User: The target is a nucleotidyltransferase domain-containing protein: MYSSHMSRESVDAETEKVLNEFKRRVARIYGPRLKEVILYGSYARGEATEGSDIDLLIVLEGEVVPGREIDRIIDVVTEVNLRYGVLLSVYPISEREYKEINSPLLKAVRREGVRV
The starting antibody Fv, numbered sequentially along each chain, is: VH: EVQLVESGGGLVQPGGSLRLSCAASGFTSTVKLYHWVRQAPGKGLEWVASILVRLGTISYADSVKGRFTISADTSKNTAYLQMNSLRAEDTAVYYCARIKAKVSGGRLSLSLALEYWGQGTLVTVSS VL: DIQMTQSPSSLSASVGDRVTITCRASQSIRNFLAWYQQKPGKAPKLLIYSASNLQSGVPSRFSGSRSGTDFTLTISSLQPEDFATYYCQQNSNYLRTFGQGTKVEIK

Expert: All structures and binding outcomes here are computed predictions, and none has been measured.

User: VL Asn91 has no steady target contact. Does Asn91Ser undermine what the starting design does well?

Expert: No, it keeps pace in the predictions. Serine only grazes target Leu82, and the start remains the working design.

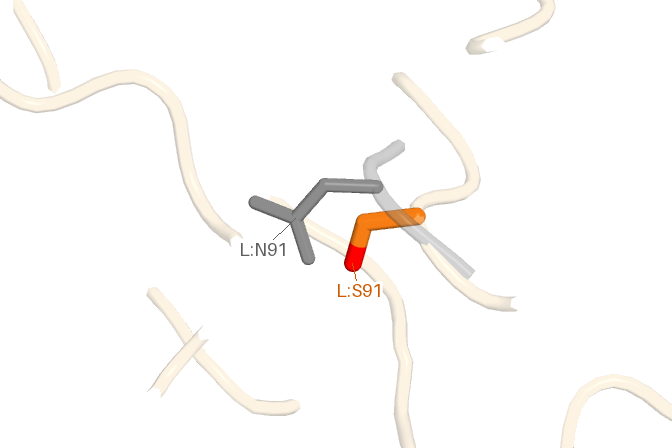
VL Asn91Ser, old side chain gray and new orange, with no target residue (blue in these close-ups) near enough to draw. Throughout, dashed lines are the polar contacts of just the one model drawn; the text goes by what most predictions agree on, which may be fewer bonds.

User: VH Gly106 brushes target Pro66, Ile70 and Val90 through Pro92. How does Gly106Leu change binding?

Expert: It erodes predicted binding and is dropped. Leucine packs against target Pro66 and Tyr91, but CDR-H3 may need glycine's flexibility more than extra contact.

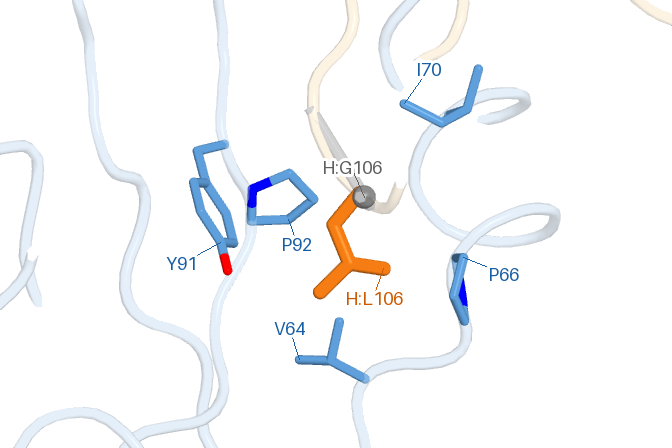
VH Gly106Leu beside target Pro66, Ile70 and Tyr91.

User: VH Leu52 rests on target Asp75, Thr78 and Glu79, and VL Arg30 on Glu50. What's the verdict on VH Leu52His + VL Arg30Leu?

Expert: Unfavourable, with far weaker predicted binding, so both go. The complex has no reliable modelled arrangement, leaving the cause unclear.

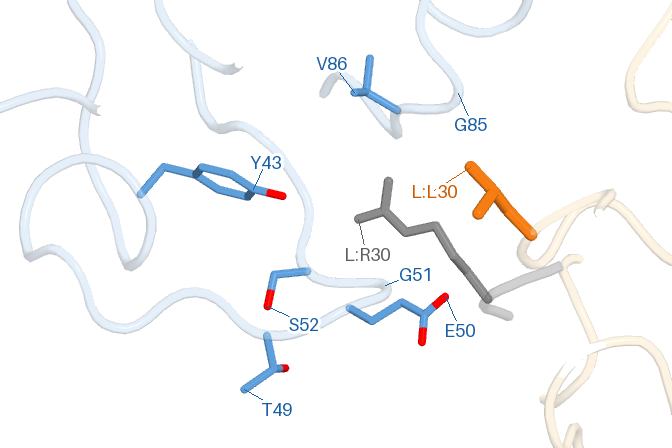
VL Arg30Leu near target Tyr43, Glu50 and Gly85.

User: VH Leu110 lies against target Ile74, Val77 and Thr78. Does Leu110Gln undermine the working design?

Expert: No, it is predicted to build on it, and is kept. Glutamine still packs against target Thr78 and hydrogen-bonds to both Thr78 and Asn81. Its amide probably suits this polar edge of the hydrophobic patch.

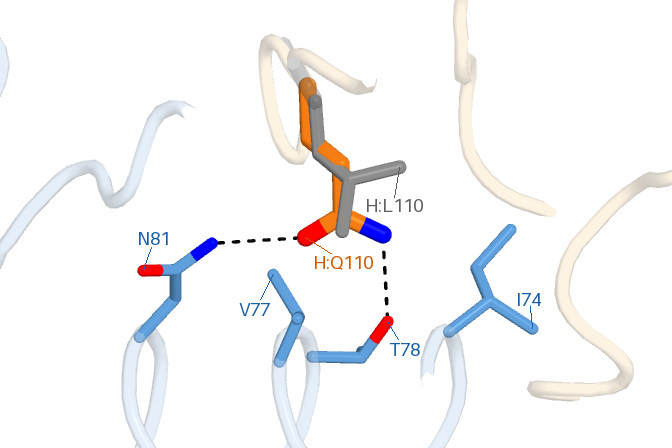
VH Leu110Gln with target Ile74, Val77, Thr78 and Asn81.

User: VH Thr30 just reaches target Ile74. What does Thr30Ser do?

Expert: It leaves predicted binding as is, and isn't adopted. Serine makes the same faint contact, so threonine's methyl seems to add little.

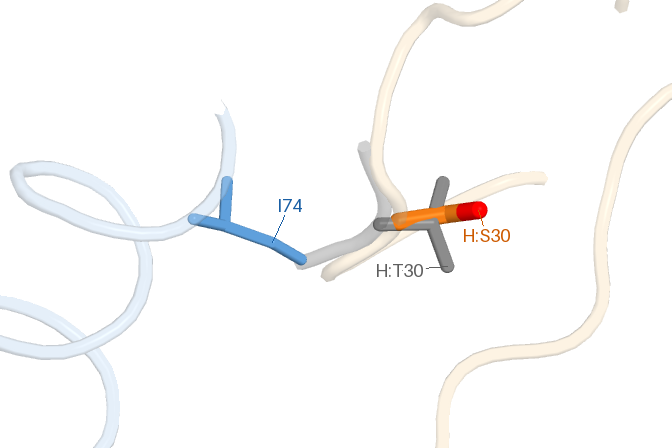
VH Thr30Ser beside target Ile74.

User: VH Ser29 skims target Gly67 and Ile74, while VL Tyr94 packs against Leu82. Your verdict on VH Ser29Gly + VL Tyr94Trp?

Expert: Neutral: expected binding is unchanged, and neither stays. Glycine grazes target Asp71, and tryptophan preserves the aromatic packing on Leu82.

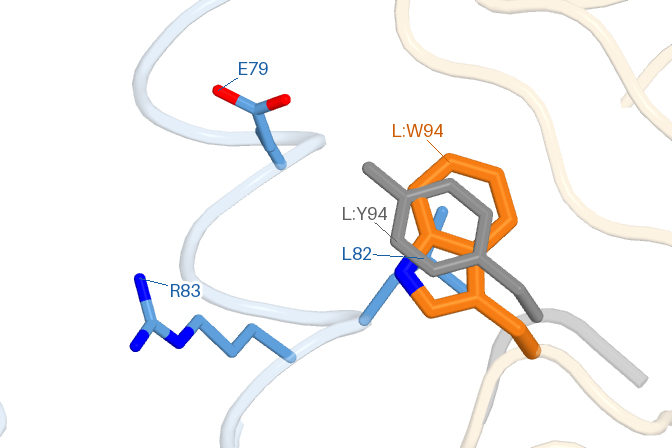
VL Tyr94Trp with target Glu79, Leu82 and Arg83.

User: VL Phe32 covers target Gly85, Val86 and Leu87. Does Phe32Leu set the design back?

Expert: No, predicted binding improves, and leucine joins the working design. It packs on target Gly85 and Leu87 but no longer Val86. A smaller hydrophobe may fit this loop more comfortably, though the contacts alone don't explain the gain.

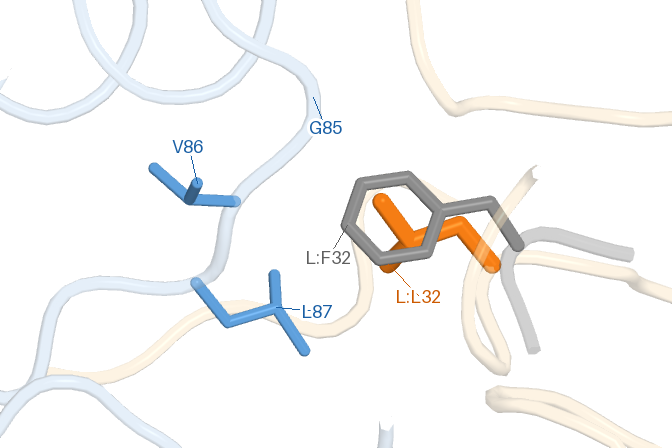
VL Phe32Leu against target Gly85, Val86 and Leu87.

User: How does VH Leu52Tyr + VL Tyr94Trp change binding? The old residues touch target Asp75, Thr78 and Glu79, and Leu82, respectively.

Expert: It erodes predicted binding severely and is discarded. Tryptophan still meets target Leu82 and the new tyrosine hydrogen-bonds to Asp75, but VH Arg54 and Thr57 lose hydrogen bonds to target Asp71 and Glu79. Since Tyr94Trp was tolerated in another pair, a bulky ring displacing CDR-H2 is the likelier cause.

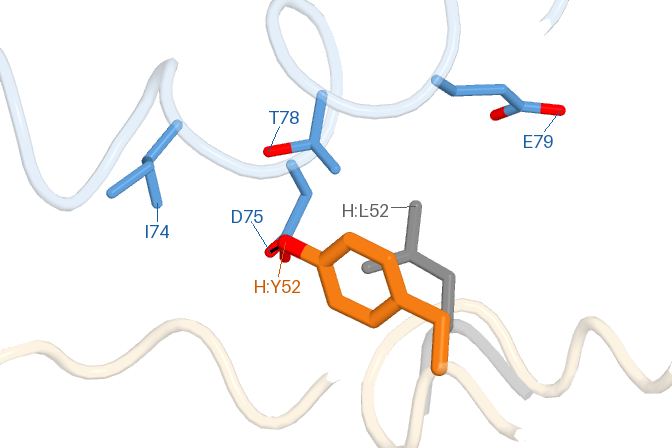
VH Leu52Tyr with target Asp75, Thr78 and Glu79.

User: VH Leu108 nestles against target Ile70, Ile74 and Val77, with a backbone hydrogen bond to Val90. VL Tyr94 sits on target Leu82. What's the verdict on VH Leu108Lys + VL Tyr94Ile?

Expert: Unfavourable: computed binding is much weaker, and neither is kept. Lysine loses those contacts and merely brushes target Ser89, while isoleucine hardly reaches Leu82. A charge probably suits the hydrophobic patch poorly, though either substitution could contribute.

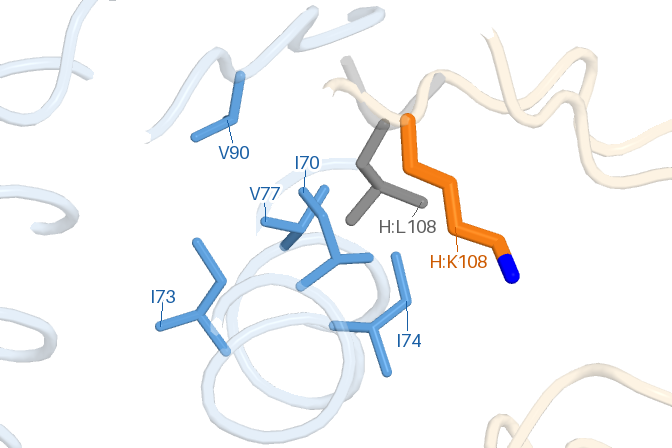
VH Leu108Lys among target Ile70, Ile74, Val77 and Val90.

User: VH Leu112 contacts target Asn81, Leu82 and Leu87, sharing Leu82 with VL Tyr94. Does VH Leu112Tyr + VL Tyr94His undermine the working design?

Expert: Yes, greatly, by prediction, so both are dropped. The new tyrosine adds packing on target Thr78 and hydrogen-bonds to Asn81, but VH Gln110 loses its own bond there. Histidine only grazes target Leu82. Crowding, lost packing or both may be responsible.

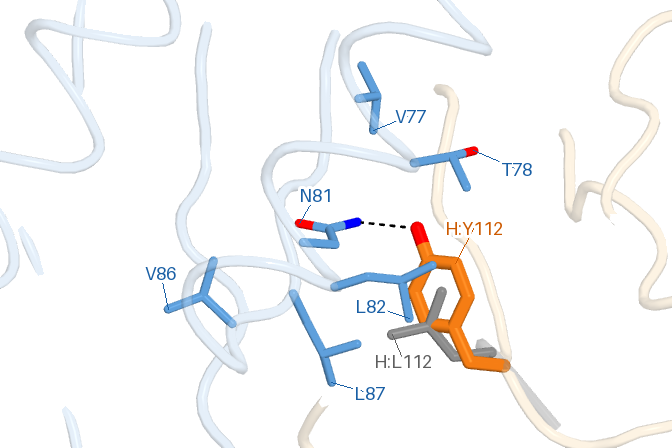
VH Leu112Tyr near target Thr78, Asn81, Leu82 and Leu87.

User: VL Ser28 hydrogen-bonds to target Glu50. How does Ser28Pro affect binding?

Expert: Predicted binding holds level, and serine stays. Proline makes no steady contact, while VH Arg54 gains a hydrogen bond to the backbone of target Arg72. The bond to Glu50 appears dispensable.

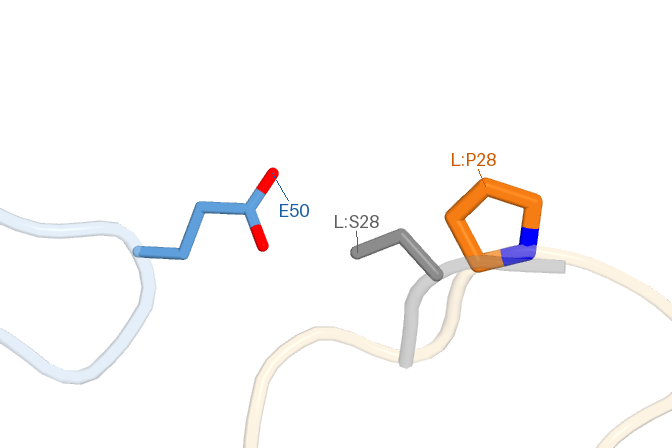
VL Ser28Pro beside target Glu50.

User: VH Thr30 now packs against and hydrogen-bonds to target Asp71, while VH Glu115 has no steady contact. Your verdict on Thr30Ser + Glu115Ala?

Expert: Favourable: predicted binding improves, and both carry forward. Serine just brushes target Ile74 and alanine makes no steady contact, so contacts don't explain it. Removing a negative charge may help against this acidic surface, but Glu115Ala isn't tested alone.

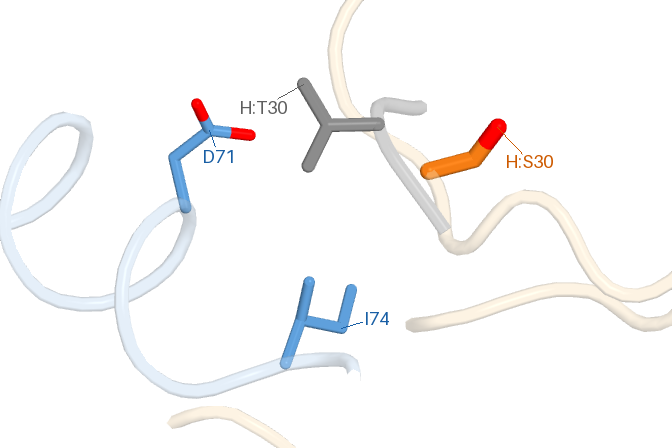
VH Thr30Ser near target Asp71 and Ile74.

User: VH Ser29 has no steady contact, VH Val31 packs on target Ile74 and Thr78, VH Ala101 grazes Ile74, and VL Asn93 grazes Leu82. Does VH Ser29Asp + VH Val31Leu + VH Ala101Val + VL Asn93Gly undermine the design?

Expert: No, the predictions have it building on the design, and all four stay. Leucine retains both contacts, valine packs on target Ile74, and aspartate and glycine touch only lightly. VH Leu108 also gains target Ile73, and VL Tyr94 hydrogen-bonds to Glu79. Fuller hydrophobic packing is a plausible reason, but no single substitution can be credited.

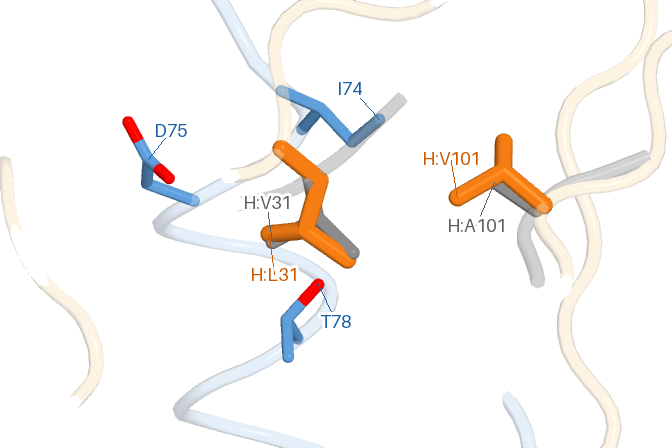
VH Val31Leu + Ala101Val with target Ile74, Asp75 and Thr78.

User: VH Arg54 forms salt bridges with target Asp71 and Asp75, packs on Asp75 and hydrogen-bonds to Asp71's backbone. What does Arg54Phe do?

Expert: It leaves expected binding about as is, and arginine remains. Phenylalanine keeps only the packing on target Asp75. The salt bridges may add little net benefit, perhaps because water competes for those charges.

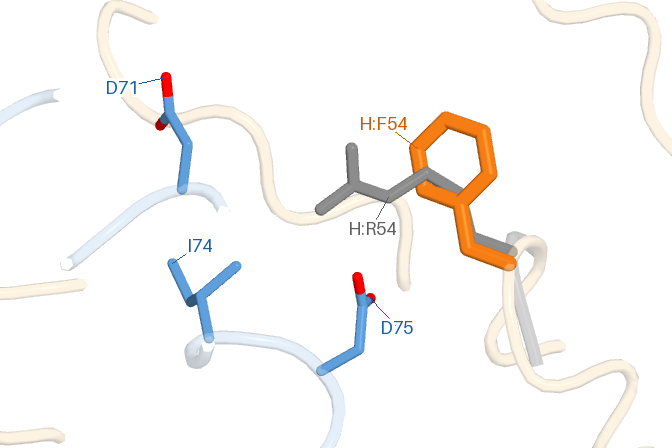
VH Arg54Phe near target Asp71 and Asp75.

User: VH Leu33 skims target Thr78 and Leu82, and VH Leu112 packs on Asn81, Leu82 and Leu87. VL Asn31 meets target Gly51, and VL Leu32 meets Gly85 and Leu87. What's the verdict on VH Leu33Asn + VH Leu112Phe + VL Asn31Tyr + VL Leu32Phe?

Expert: Unfavourable, with far weaker modelled binding, so none stays. Asparagine loses contact, while the three rings keep or extend theirs. Elsewhere, VH Leu52 and VL Tyr94 lose contacts with target Glu79. The variant reverses the helpful Phe32Leu and may crowd target Leu87, but these effects can't be separated.

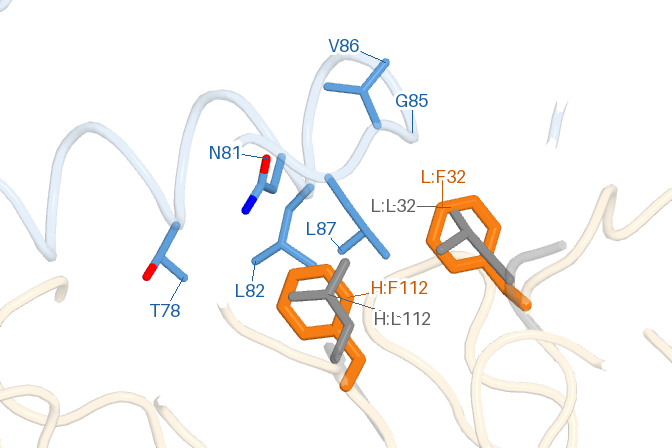
VH Leu112Phe + VL Leu32Phe around target Asn81, Leu82, Gly85 and Leu87.

User: VH Arg107 lies against target Tyr91, and VL Arg30 hydrogen-bonds to the backbone of target Gly85. Does VH Arg107Leu + VL Arg30Val undermine the working design?

Expert: No, it is predicted to keep pace, though it isn't adopted. Leucine packs along target Ser89, Val90 and Tyr91, and valine against Glu50. Neither positive charge seems essential.

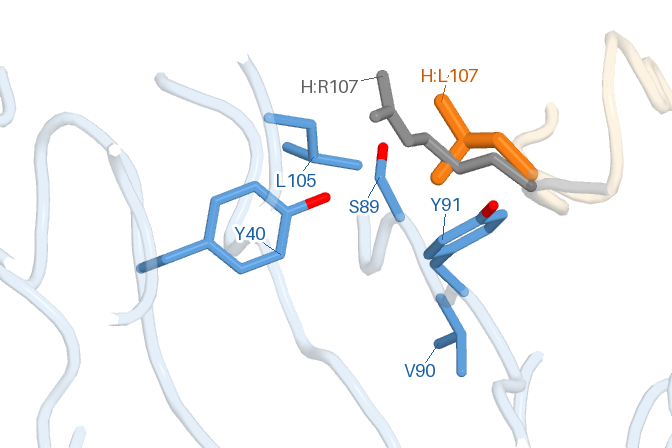
VH Arg107Leu along target Ser89, Val90 and Tyr91.

User: How does VH Arg107Lys change binding, given arginine's packing on target Tyr91?

Expert: Predicted binding is much the same, so arginine stays. Lysine keeps that packing, hydrogen-bonds to target Ser89 and forms a salt bridge with Asp55, while VL Tyr94 loses its bond to Glu79. Packing on Tyr91, shared by all three side chains, may be what counts.

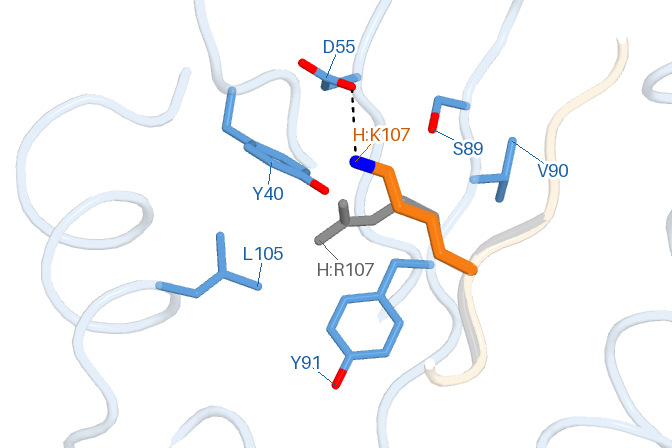
VH Arg107Lys with target Asp55, Ser89 and Tyr91.

User: Which design is best overall?

Expert: It carries VH Ser29Asp + Thr30Ser + Val31Leu + Ala101Val + Leu110Gln + Glu115Ala and VL Phe32Leu + Asn93Gly. It has a confidently modelled interface and is predicted to bind far better than the start: VH: EVQLVESGGGLVQPGGSLRLSCAASGFTDSLKLYHWVRQAPGKGLEWVASILVRLGTISYADSVKGRFTISADTSKNTAYLQMNSLRAEDTAVYYCARIKVKVSGGRLSQSLALAYWGQGTLVTVSS VL: DIQMTQSPSSLSASVGDRVTITCRASQSIRNLLAWYQQKPGKAPKLLIYSASNLQSGVPSRFSGSRSGTDFTLTISSLQPEDFATYYCQQNSGYLRTFGQGTKVEIK

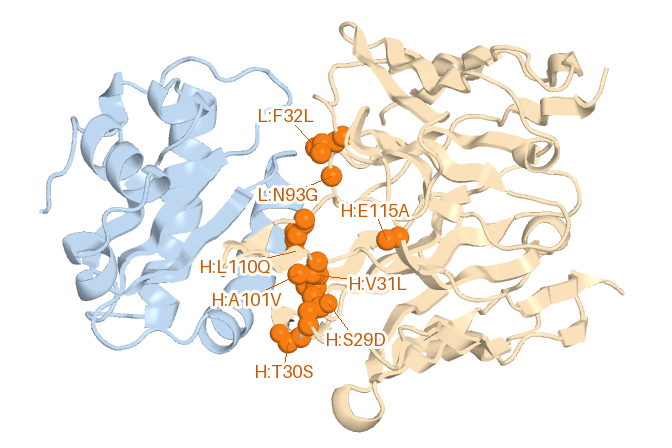
The final complex, target pale blue and binder pale orange, with side chains that differ from the start as orange spheres.

User: What does this target want from a binder?

Expert: The predictions favour aliphatic side chains against the target's helical patch of Ile70, Ile73, Ile74 and Val77, supplied by VH Leu31, Val101, Val103 and Leu108, with Leu108's backbone bonding to target Val90. Beside that patch, they favour VH Gln110 hydrogen-bonding to target Thr78 and Asn81. VH Leu112 and VL Leu32 suit target Leu87, and a large aromatic at VL 94 suits Leu82. VH Leu52 and Thr57 hold target Glu79, while VL 28 and 30 and VH 54 and 107 tolerate quite different chemistry.

The predictions disfavour leucine in place of VH Gly106. Rings at VH 52 or 112 and a charge at VH 108 also look worth avoiding, although those appear only alongside other substitutions. Extra contacts alone don't reliably improve predicted binding.